# Antibody mutations against a UPF0033 domain protein

The target is a UPF0033 domain-containing protein from a Poribacteria bacterium: MSDDAQDGPTTVIDARGLQCPMPLVRASQAAKELSEGEWLKVLATDRGSVPDFRAWIDGRAEYELLSQDEETGDDGRTVYIHHVKRV

The starting antibody Fv, numbered sequentially along each chain (H: for heavy, L: for light, no prefix for target residues), is: VH: QVQLVQSGGGLVQPGGSLRVSCAASGFTFTDYFMDWVRQAPGKGFEWVGRSGSKAYDYTTEYAASVRGRFTISRHTSEDLLYLELNTVKTEDTAVYFCARASFFITPDDGYILTIDIWGQGTMVTVSS VL: DIQMTQSPSSVSASVGDRVIITCRASQGIDSVLAWYQQKPGRAPRLLIYDASSLHSGVPSRFSGRGSGTEFTLTINSLQPEDFATYYCQQSFYSPSTFGGGTKVEIK

The predicted pose of the binder on its target:
Amino acid sequence: MSDDAQDGPTTVIDARGLQCPMPLVRASQAAKELSEGEWLKVLATDRGSVPDFRAWIDGRAEYELLSQDEETGDDGRTVYIHHVKRV
Amino acid sequence: QVQLVQSGGGLVQPGGSLRVSCAASGFTFTDYFMDWVRQAPGKGFEWVGRSGSKAYDYTTEYAASVRGRFTISRHTSEDLLYLELNTVKTEDTAVYFCARASFFITPDDGYILTIDIWGQGTMVTVSS
Amino acid sequence: DIQMTQSPSSVSASVGDRVIITCRASQGIDSVLAWYQQKPGRAPRLLIYDASSLHSGVPSRFSGRGSGTEFTLTINSLQPEDFATYYCQQSFYSPSTFGGGTKVEIK
């Protein structure tokens, strides 16, 4: 089985347009419903979400921040993409 | 006692620049988000931008109306917050408030960010 | 940007009256709404956060409620120190936006 899994996440949280800390608030609520091995993909446009997710994961052994990516959205704004796994 | 004391401001011509300052006391300055909010004469408030706390690498965000023209920065060893207004326009005329934003815990195991302390305001007048 | 519409723009009231101020958001903002009091020449003061949570030191005659798009601030039994202008602020969507204000005046 490829480690480059293309399976969709268990949950996608669209938090684009939301102001910090709302992307993390939405994500943390969804994370409560994750089983071990499941993960979520969170979309945000507030660049404060990058340190926000890092701070949230720090000291929390039950979650892992798999990656934080950036891409340019259709409207030209940067979209920050946070991948969080229940471990 | 927690307070924010502002200074600077005054009259500036269109296209000019000035800096307004905000001195924090009574709390650990680097632990808080800091906002700038303005109120044009006889009008309501407009959010100008913010600086994240140290935990957020002091990242800044700006309202579209000022992005590229205004700069928020901190002098953290002196507990000072700055707003630099560049390339000012007459519509930038307003009282500028610095503000502290705090996280408040919500019943649903979340939190929100809300302004809880305001400075006294500094008038900036942009006029020919 | 999210439009925050306050009503009424002003209200005349007497000490002891119940005053209700409404704030409406152009889109749902969950409960991420604050209420502020501002007196002339003074900095605003936080009254309510998260739509209904009373900030420390604010008298219990103030209360807030609502979620989604409709929110109210209620002053039960208006006191002389409550004559001021009141503003709502949403912080769910970026940029954060304020209502136009409601001036509470002595009758």
């Amino acid at each position: 089985m490829s480690d480059d899994a293309q399976d969709g996440p268990t949950t996608v949280i669209d938090a684009r347009g939301l102001q910090c800390p709302m992307p993390l608030v939405r994500a943390s609520q969804a994370a409560k419903e994750l089983s071990e091995g499941e993960w979520l993909k969170v979309l945000a446009t507030d660049r404060g979400s990058v340190p926000d997710f890092r701070a949230w994961i720090d000291g929390r052994a039950e979650y892992e921040l798999l990656s934080q990516d950036e891409e340019t959205g259709d409207d030209g704004r940067t979209v920050y993409i946070h991948h969080v796994k229940r471990v | 006692q927690v307070q924010l004391v502002q200074s600077g401001g005054g009259l500036v011509q269109p296209g000019g620049s000035l800096r307004v300052s905000c001195a924090a006391s009574g709390f650990t300055f680097t632990d808080y988000f800091m906002d700038w909010v303005r109120q044009a004469p006889g009008k309501g408030f407009e959010w100008v931008g913010r600086s994240g706390s140290k935990a957020y690498d002091y990242t800044t965000e700006y309202a579209a109306s000022v992005r590229g023209r205004f700069t928020i920065s901190r002098h953290t060893s002196e507990d000072l917050l700055y707003l630099e207004l560049n390339t000012v326009k007459t519509e930038d005329t307003a009282v500028y408030f610095c503000a502290r934003a705090s996280f408040f815990i919500t019943p649903d195991d979340g939190y929100i960010l809300t302004i809880d302390i305001w400075g006294q305001g500094t008038m900036v007048t942009v006029s020919s | 940007d999210i439009q925050m519409t306050q009503s009424p723009s002003s209200v005349s009231a007497s000490v002891g009256d119940r005053v209700i101020i409404t704030c409406r958001a152009s889109q749902g903002i969950d409960s991420v709404l604050a209420w502020y009091q501002q007196k002339p020449g003074r900095a605003p003061r936080l009254l309510i956060y998260d739509a209904s949570s009373l900030h420390s030191g604010v008298p219990s005659r103030f209360s807030g409620r609502g979620s989604g798009t409709e929110f109210t601030l209620t002053i039960n039994s208006l006191q002389p120190e409550d004559f001021a202008t009141y503003y709502c602020q949403q912080s769910f969507y970026s940029p954060s936006t304020f209502g136009g204000g409601t001036k509470v005046e002595i009758k």

All structures and binding effects here are computed predictions, not measurements.

## The heavy-chain loops and L:Tyr93

Round 1 is H:Gly52Tyr, which is predicted to strengthen binding greatly. The glycine in CDR-H2 has no lasting contact with the target, whereas tyrosine hydrogen-bonds to Asp46 and lies against Gly48. H:Tyr56 now reaches Gly48 too, and H:Glu61 is no longer close to the like-charged Asp46. The ring probably fills vacant space, since a target glycine leaves room for a close approach. This becomes the working design.

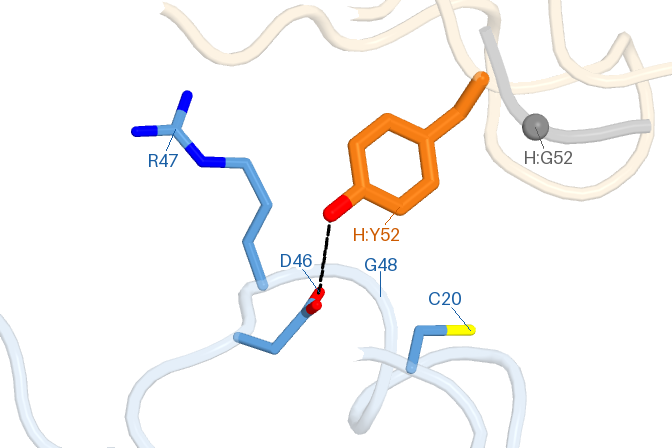
H:Gly52Tyr beside Cys20, Asp46, Arg47 and Gly48, with the old residue in gray, the new one in orange and target residues in blue. The close-ups each come from a single predicted structure, whose polar contacts are dashed; the text goes by what most predictions agree on, which may be fewer bonds.

In round 2, L:Tyr93Pro underperforms badly in silico and is dropped. The CDR-L3 tyrosine rests on Leu18, but the proline variant cannot be placed reliably on the target. Besides removing the ring, proline may distort a backbone that hydrogen-bonds to the target on either side, at L:Phe92 and L:Ser94.

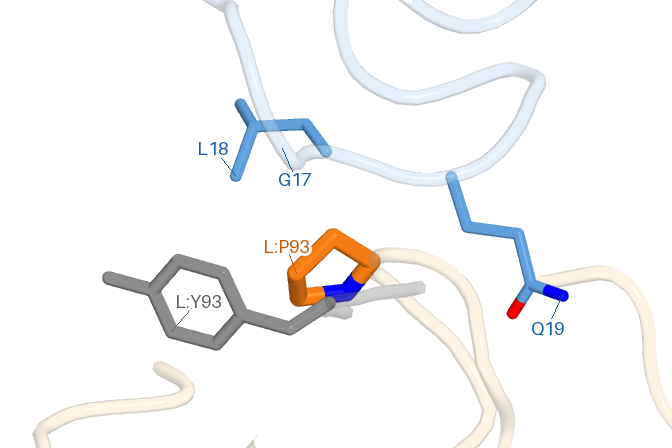
L:Tyr93Pro, overlaid on the earlier design's pose, with Gly17, Leu18 and Gln19.

Round 3 tries H:Phe33Thr, and the predicted effect is negative. In CDR-H1, phenylalanine covers Cys20, which the short, polar threonine apparently cannot reach. H:Tyr52 and H:Thr59 pick up contacts, but H:Glu61 is again near Asp46. The phenylalanine stays.

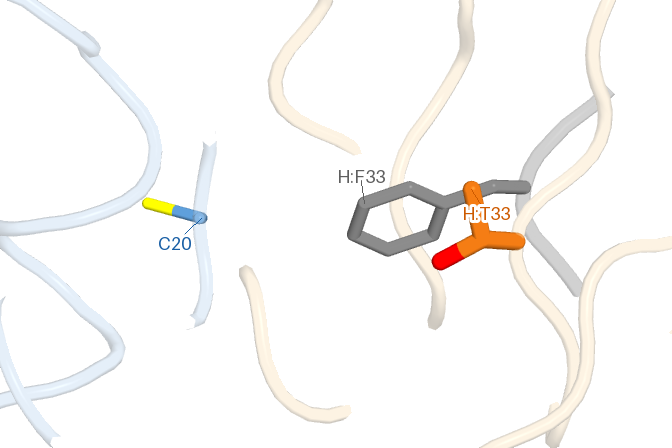
H:Phe33Thr beside Cys20.

H:Ile112Trp, in round 4, is predicted to destabilize the complex severely and is discarded. This CDR-H3 isoleucine only grazes Pro21 and Met22, and with tryptophan no dependable binding pose emerges. The site may lack room for so large a ring.

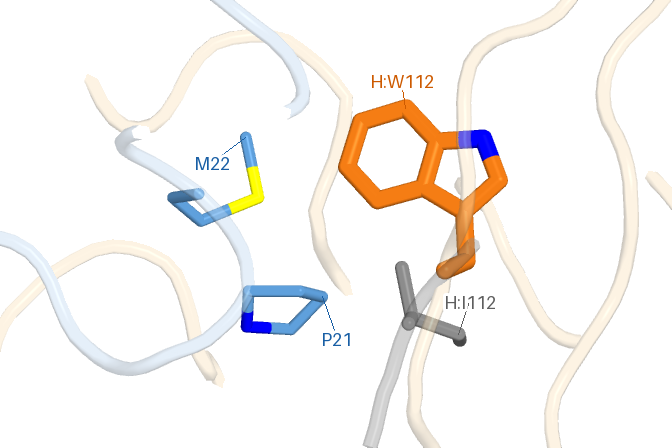
H:Ile112Trp beside Pro21 and Met22.

Round 5 brings L:Tyr93Ala, which is predicted to weaken binding. Alanine merely brushes Gly17, Leu18 and Gln19, giving up the tyrosine's hydrophobic contact with Leu18. The penalty is milder than with proline, suggesting that both side chain and backbone shape matter here. Tyrosine is retained.

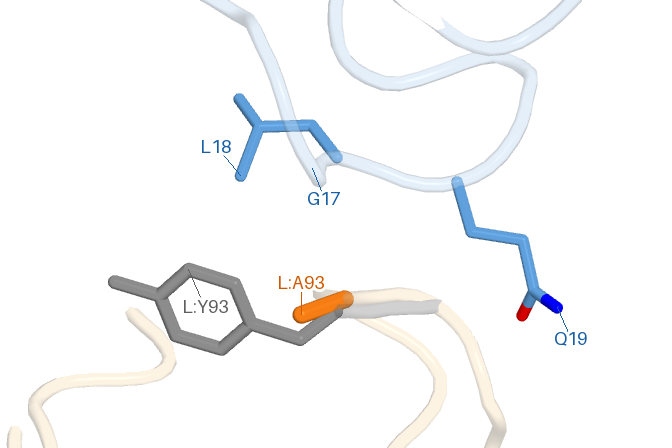
L:Tyr93Ala with Gly17, Leu18 and Gln19.

For round 6, H:Tyr56Val is predicted to be very harmful and is rejected. This CDR-H2 tyrosine spans Gly48, Pro51 and Asp52 on a target helix and hydrogen-bonds to the aspartate. Valine has neither the reach nor the hydroxyl, and the variant's position on the target becomes uncertain.

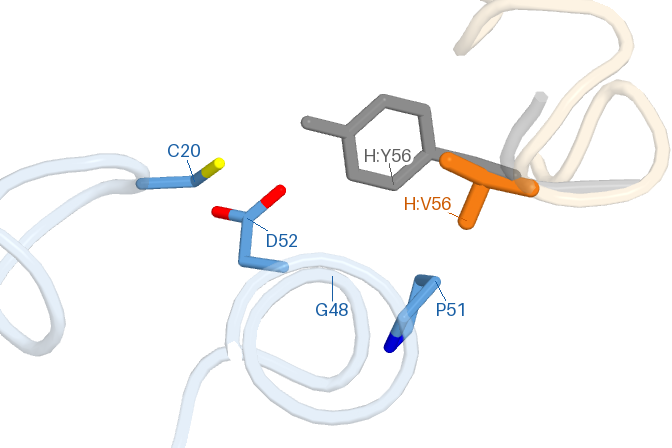
H:Tyr56Val with Cys20, Gly48, Pro51 and Asp52.

## CDR-L3 and the phenylalanines near Cys20 and Pro21

Round 7, L:Phe92Asn, underperforms the working design in silico and is set aside. The backbone hydrogen bond to Gln19 survives, but the side-chain contacts with Leu18 and Met22 go, even as H:Tyr111 settles against Pro21. A small polar amide seems a poor partner for this greasy patch.

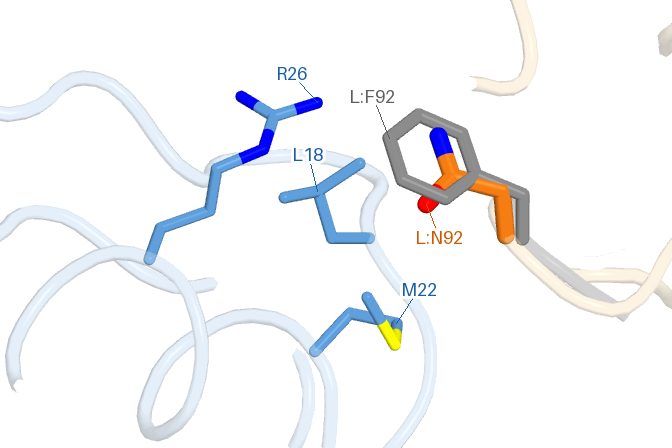
L:Phe92Asn near Leu18, Met22 and Arg26.

In round 8, L:Phe92Ile is predicted to be harmless, with no clear gain. Isoleucine preserves the contacts with Leu18 and Met22 and the backbone bond to Gln19. The L:Ser91 backbone gains a hydrogen bond to Gln19, while L:Ser94 loses contact with that residue. Taken with round 7, this suggests a need for hydrophobic bulk, aromatic or not. The working design keeps phenylalanine.

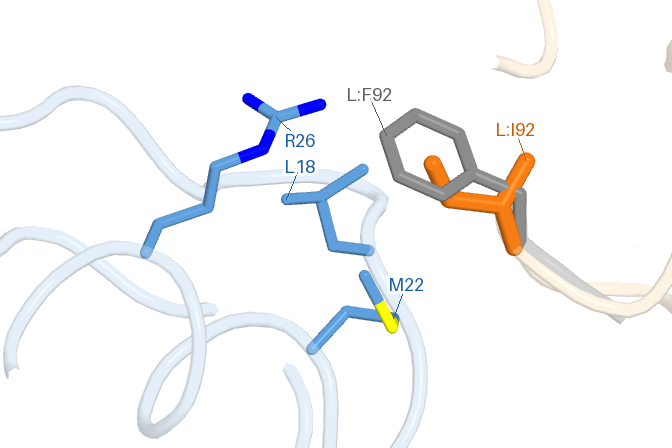
L:Phe92Ile near Leu18, Met22 and Arg26.

Round 9's H:Phe103Asp is predicted to destabilize the complex and is not kept. The CDR-H3 phenylalanine sits against Pro21, whereas aspartate holds no consistent contact. H:Tyr111 and H:Leu113 engage that area instead, apparently without making up for the ring. A charged group has little to offer a nonpolar proline.

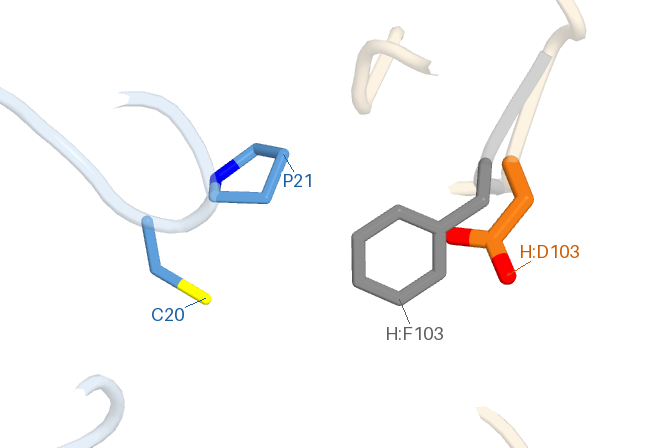
H:Phe103Asp beside Cys20 and Pro21.

With L:Ser91Phe in round 10, the predicted effect is strongly negative, so serine stays. Serine only skims Gln19, and phenylalanine adds just a glancing touch on Met22. Elsewhere, H:Phe33 shifts from Cys20 to Pro21, H:Tyr52 loses Gly48 and H:Tyr56 loses Pro51. Despite new hydrogen bonds to the Cys20 backbone, the extra bulk seems to push the heavy chain out of its fit.

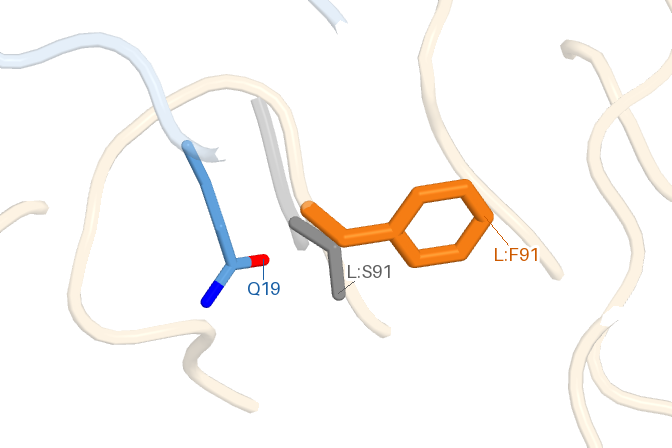
L:Ser91Phe beside Gln19.

Round 11 tests H:Phe33Val, which is predicted to weaken binding and is dropped. As with threonine, the Cys20 contact disappears and H:Glu61 lies near Asp46. Valine is nonpolar, so the shared shortcoming is probably size.

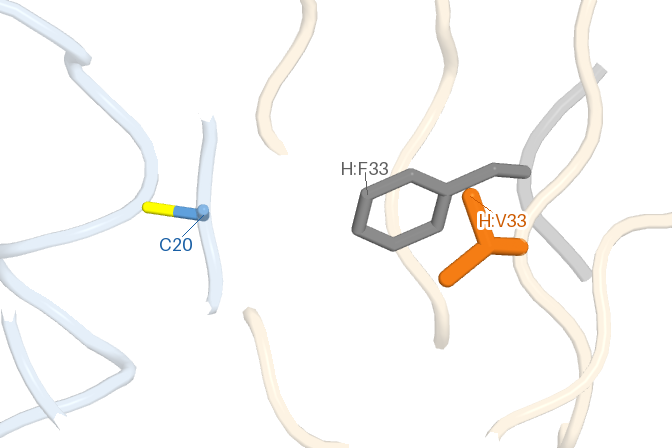
H:Phe33Val beside Cys20.

L:Ser94Lys, in round 12, has an essentially neutral predicted effect and is not adopted. Lysine keeps the backbone bond to Gly17 and the contact with Gln19, and adds a salt bridge to Asp46. H:Tyr111 also meets Pro21, but H:Glu61 comes near Asp46. That repulsion, or the cost of pulling charges out of water, may cancel the benefit.

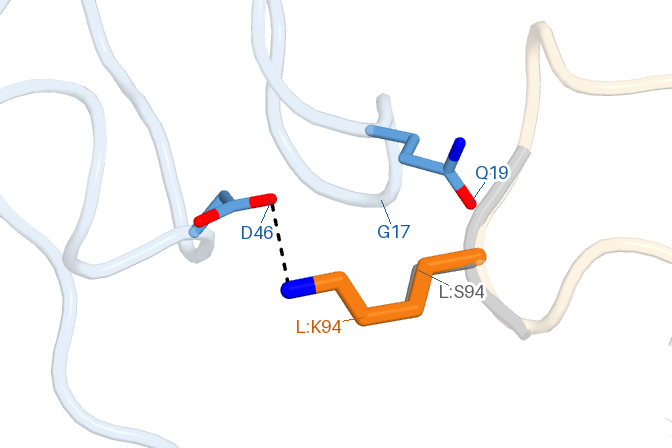
L:Ser94Lys with Gly17, Gln19 and Asp46.

## CDR-H3 and H:Tyr56

Round 13 is H:Ile112Val, which outperforms the working design in silico and replaces it. Isoleucine grazes Pro21 and Met22, and valine grazes only Met22, so the contacts do not explain the gain. Together with the tryptophan result, it suggests that a smaller residue lets the loop sit more comfortably.

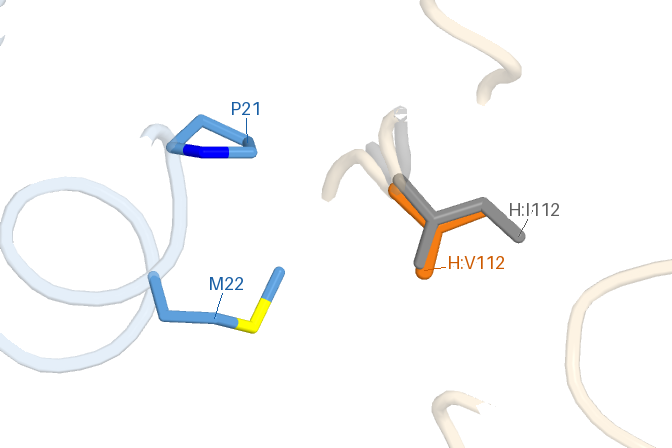
H:Ile112Val beside Pro21 and Met22.

In round 14, H:Phe103Tyr is predicted to weaken binding sharply and is rejected. In the current working design, phenylalanine touches both Cys20 and Pro21. Tyrosine keeps only Pro21, although H:Thr59 gains a hydrogen bond to Arg47. The added hydroxyl may be hard to accommodate in a snug, nonpolar spot.

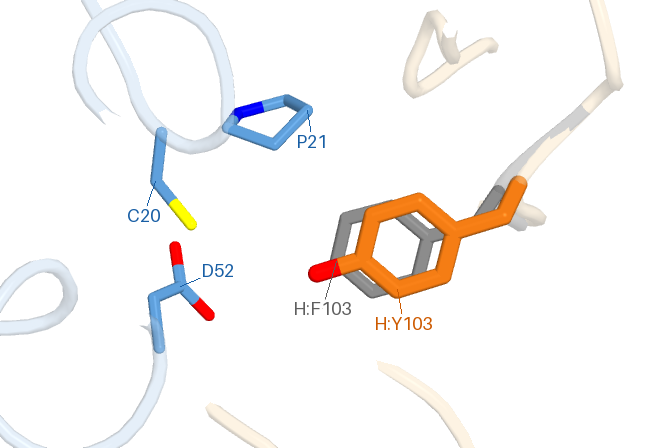
H:Phe103Tyr with Cys20, Pro21 and Asp52.

Round 15's H:Tyr111Ala is predicted to be helpful and joins the working design. Both residues make only marginal contact with Pro21, Met22 and Val25. The visible gains lie elsewhere: H:Tyr56 reaches Cys20, and the L:Ser91 backbone hydrogen-bonds to Gln19. Removing a bulky, little-used CDR-H3 ring may let the other loops close in.

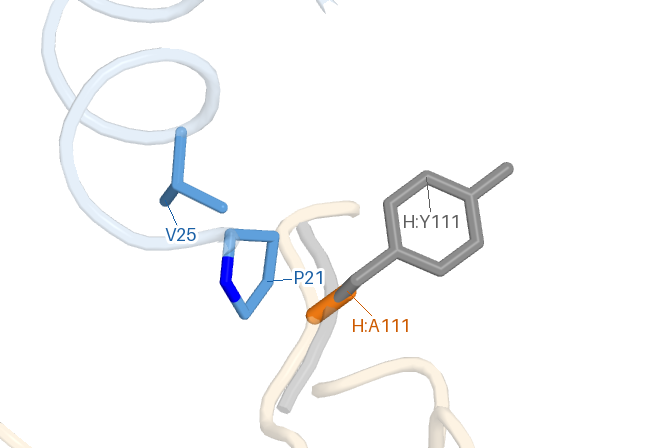
H:Tyr111Ala beside Pro21 and Val25.

H:Phe103Leu, in round 16, underperforms in silico and is left out. Leucine holds Pro21 but not Cys20, and the hydrogen bonds from H:Asp108 to Gln29 and from L:Ser91 to Gln19 disappear. Given the aspartate and tyrosine results, this site seems to need phenylalanine's shape as well as its nonpolar character.

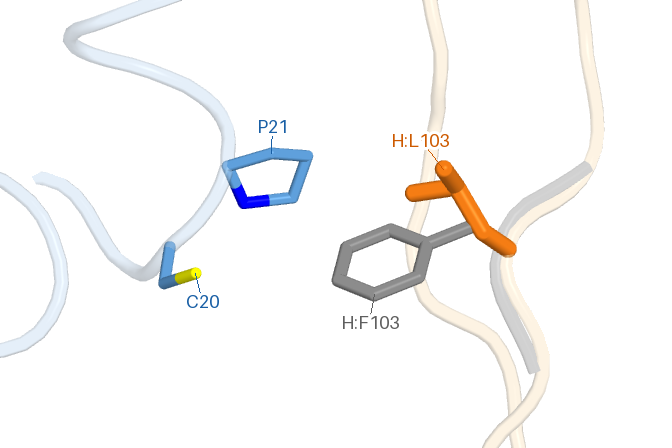
H:Phe103Leu beside Cys20 and Pro21.

Round 17 tries H:Tyr56Met, which is predicted to destabilize the complex greatly, so tyrosine remains. Methionine retains Pro51 but gives up Cys20, Gly48 and Asp52, including the hydrogen bond to the aspartate. L:Ser91 also loses its bond to Gln19. Like valine, a flexible nonpolar chain apparently cannot replace a broad ring tipped with a hydroxyl.

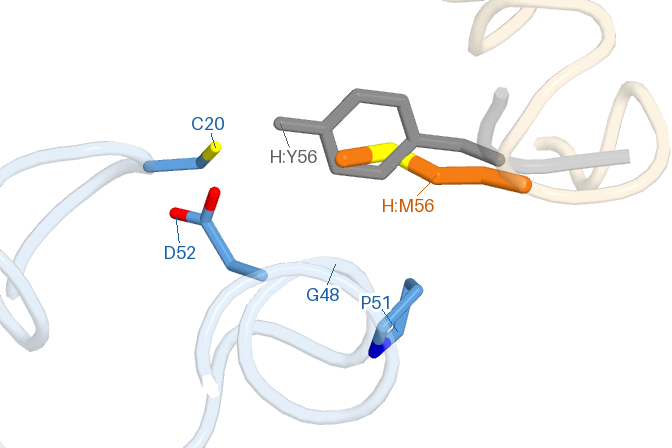
H:Tyr56Met with Cys20, Gly48, Pro51 and Asp52.

## The interface as a whole

The best design is H:Gly52Tyr/H:Tyr111Ala/H:Ile112Val, which far outperforms the starting antibody in silico and has a confidently modelled interface.

Its sequence is: VH: QVQLVQSGGGLVQPGGSLRVSCAASGFTFTDYFMDWVRQAPGKGFEWVGRSYSKAYDYTTEYAASVRGRFTISRHTSEDLLYLELNTVKTEDTAVYFCARASFFITPDDGAVLTIDIWGQGTMVTVSS VL: DIQMTQSPSSVSASVGDRVIITCRASQGIDSVLAWYQQKPGRAPRLLIYDASSLHSGVPSRFSGRGSGTEFTLTINSLQPEDFATYYCQQSFYSPSTFGGGTKVEIK

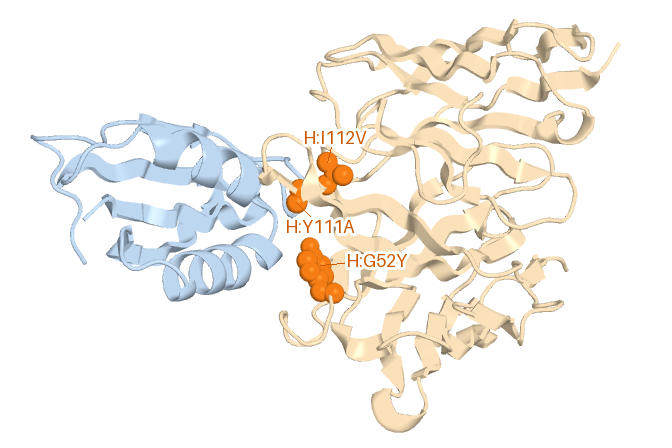
The final complex, with the target in pale blue, the antibody in pale orange and the side chains that differ from the start as orange spheres.

Around target Asp46 to Asp52, the predictions favor tyrosines at H:52 and H:56, whose rings lie against Gly48 and which hydrogen-bond to Asp46 and Asp52, respectively. The modelled salt bridge from H:Glu61 to Arg47 adjoins them, though no mutation tests it directly.

Over Cys20 and Pro21, they favor phenylalanine at H:33 and H:103. Near Leu18 and Met22, they favor a sizeable hydrophobic residue at L:92, either phenylalanine or isoleucine, and tyrosine at L:93. The CDR-L3 backbone should stay free to hydrogen-bond with Gly17 and Gln19, while L:94 accepts serine or lysine.

Where side chains only skim the target, the predictions favor small ones: alanine at H:111, valine at H:112 and serine at L:91. They argue against large rings at H:112 or L:91, proline at L:93, and smaller or more polar replacements for the phenylalanines covering Cys20 and Pro21.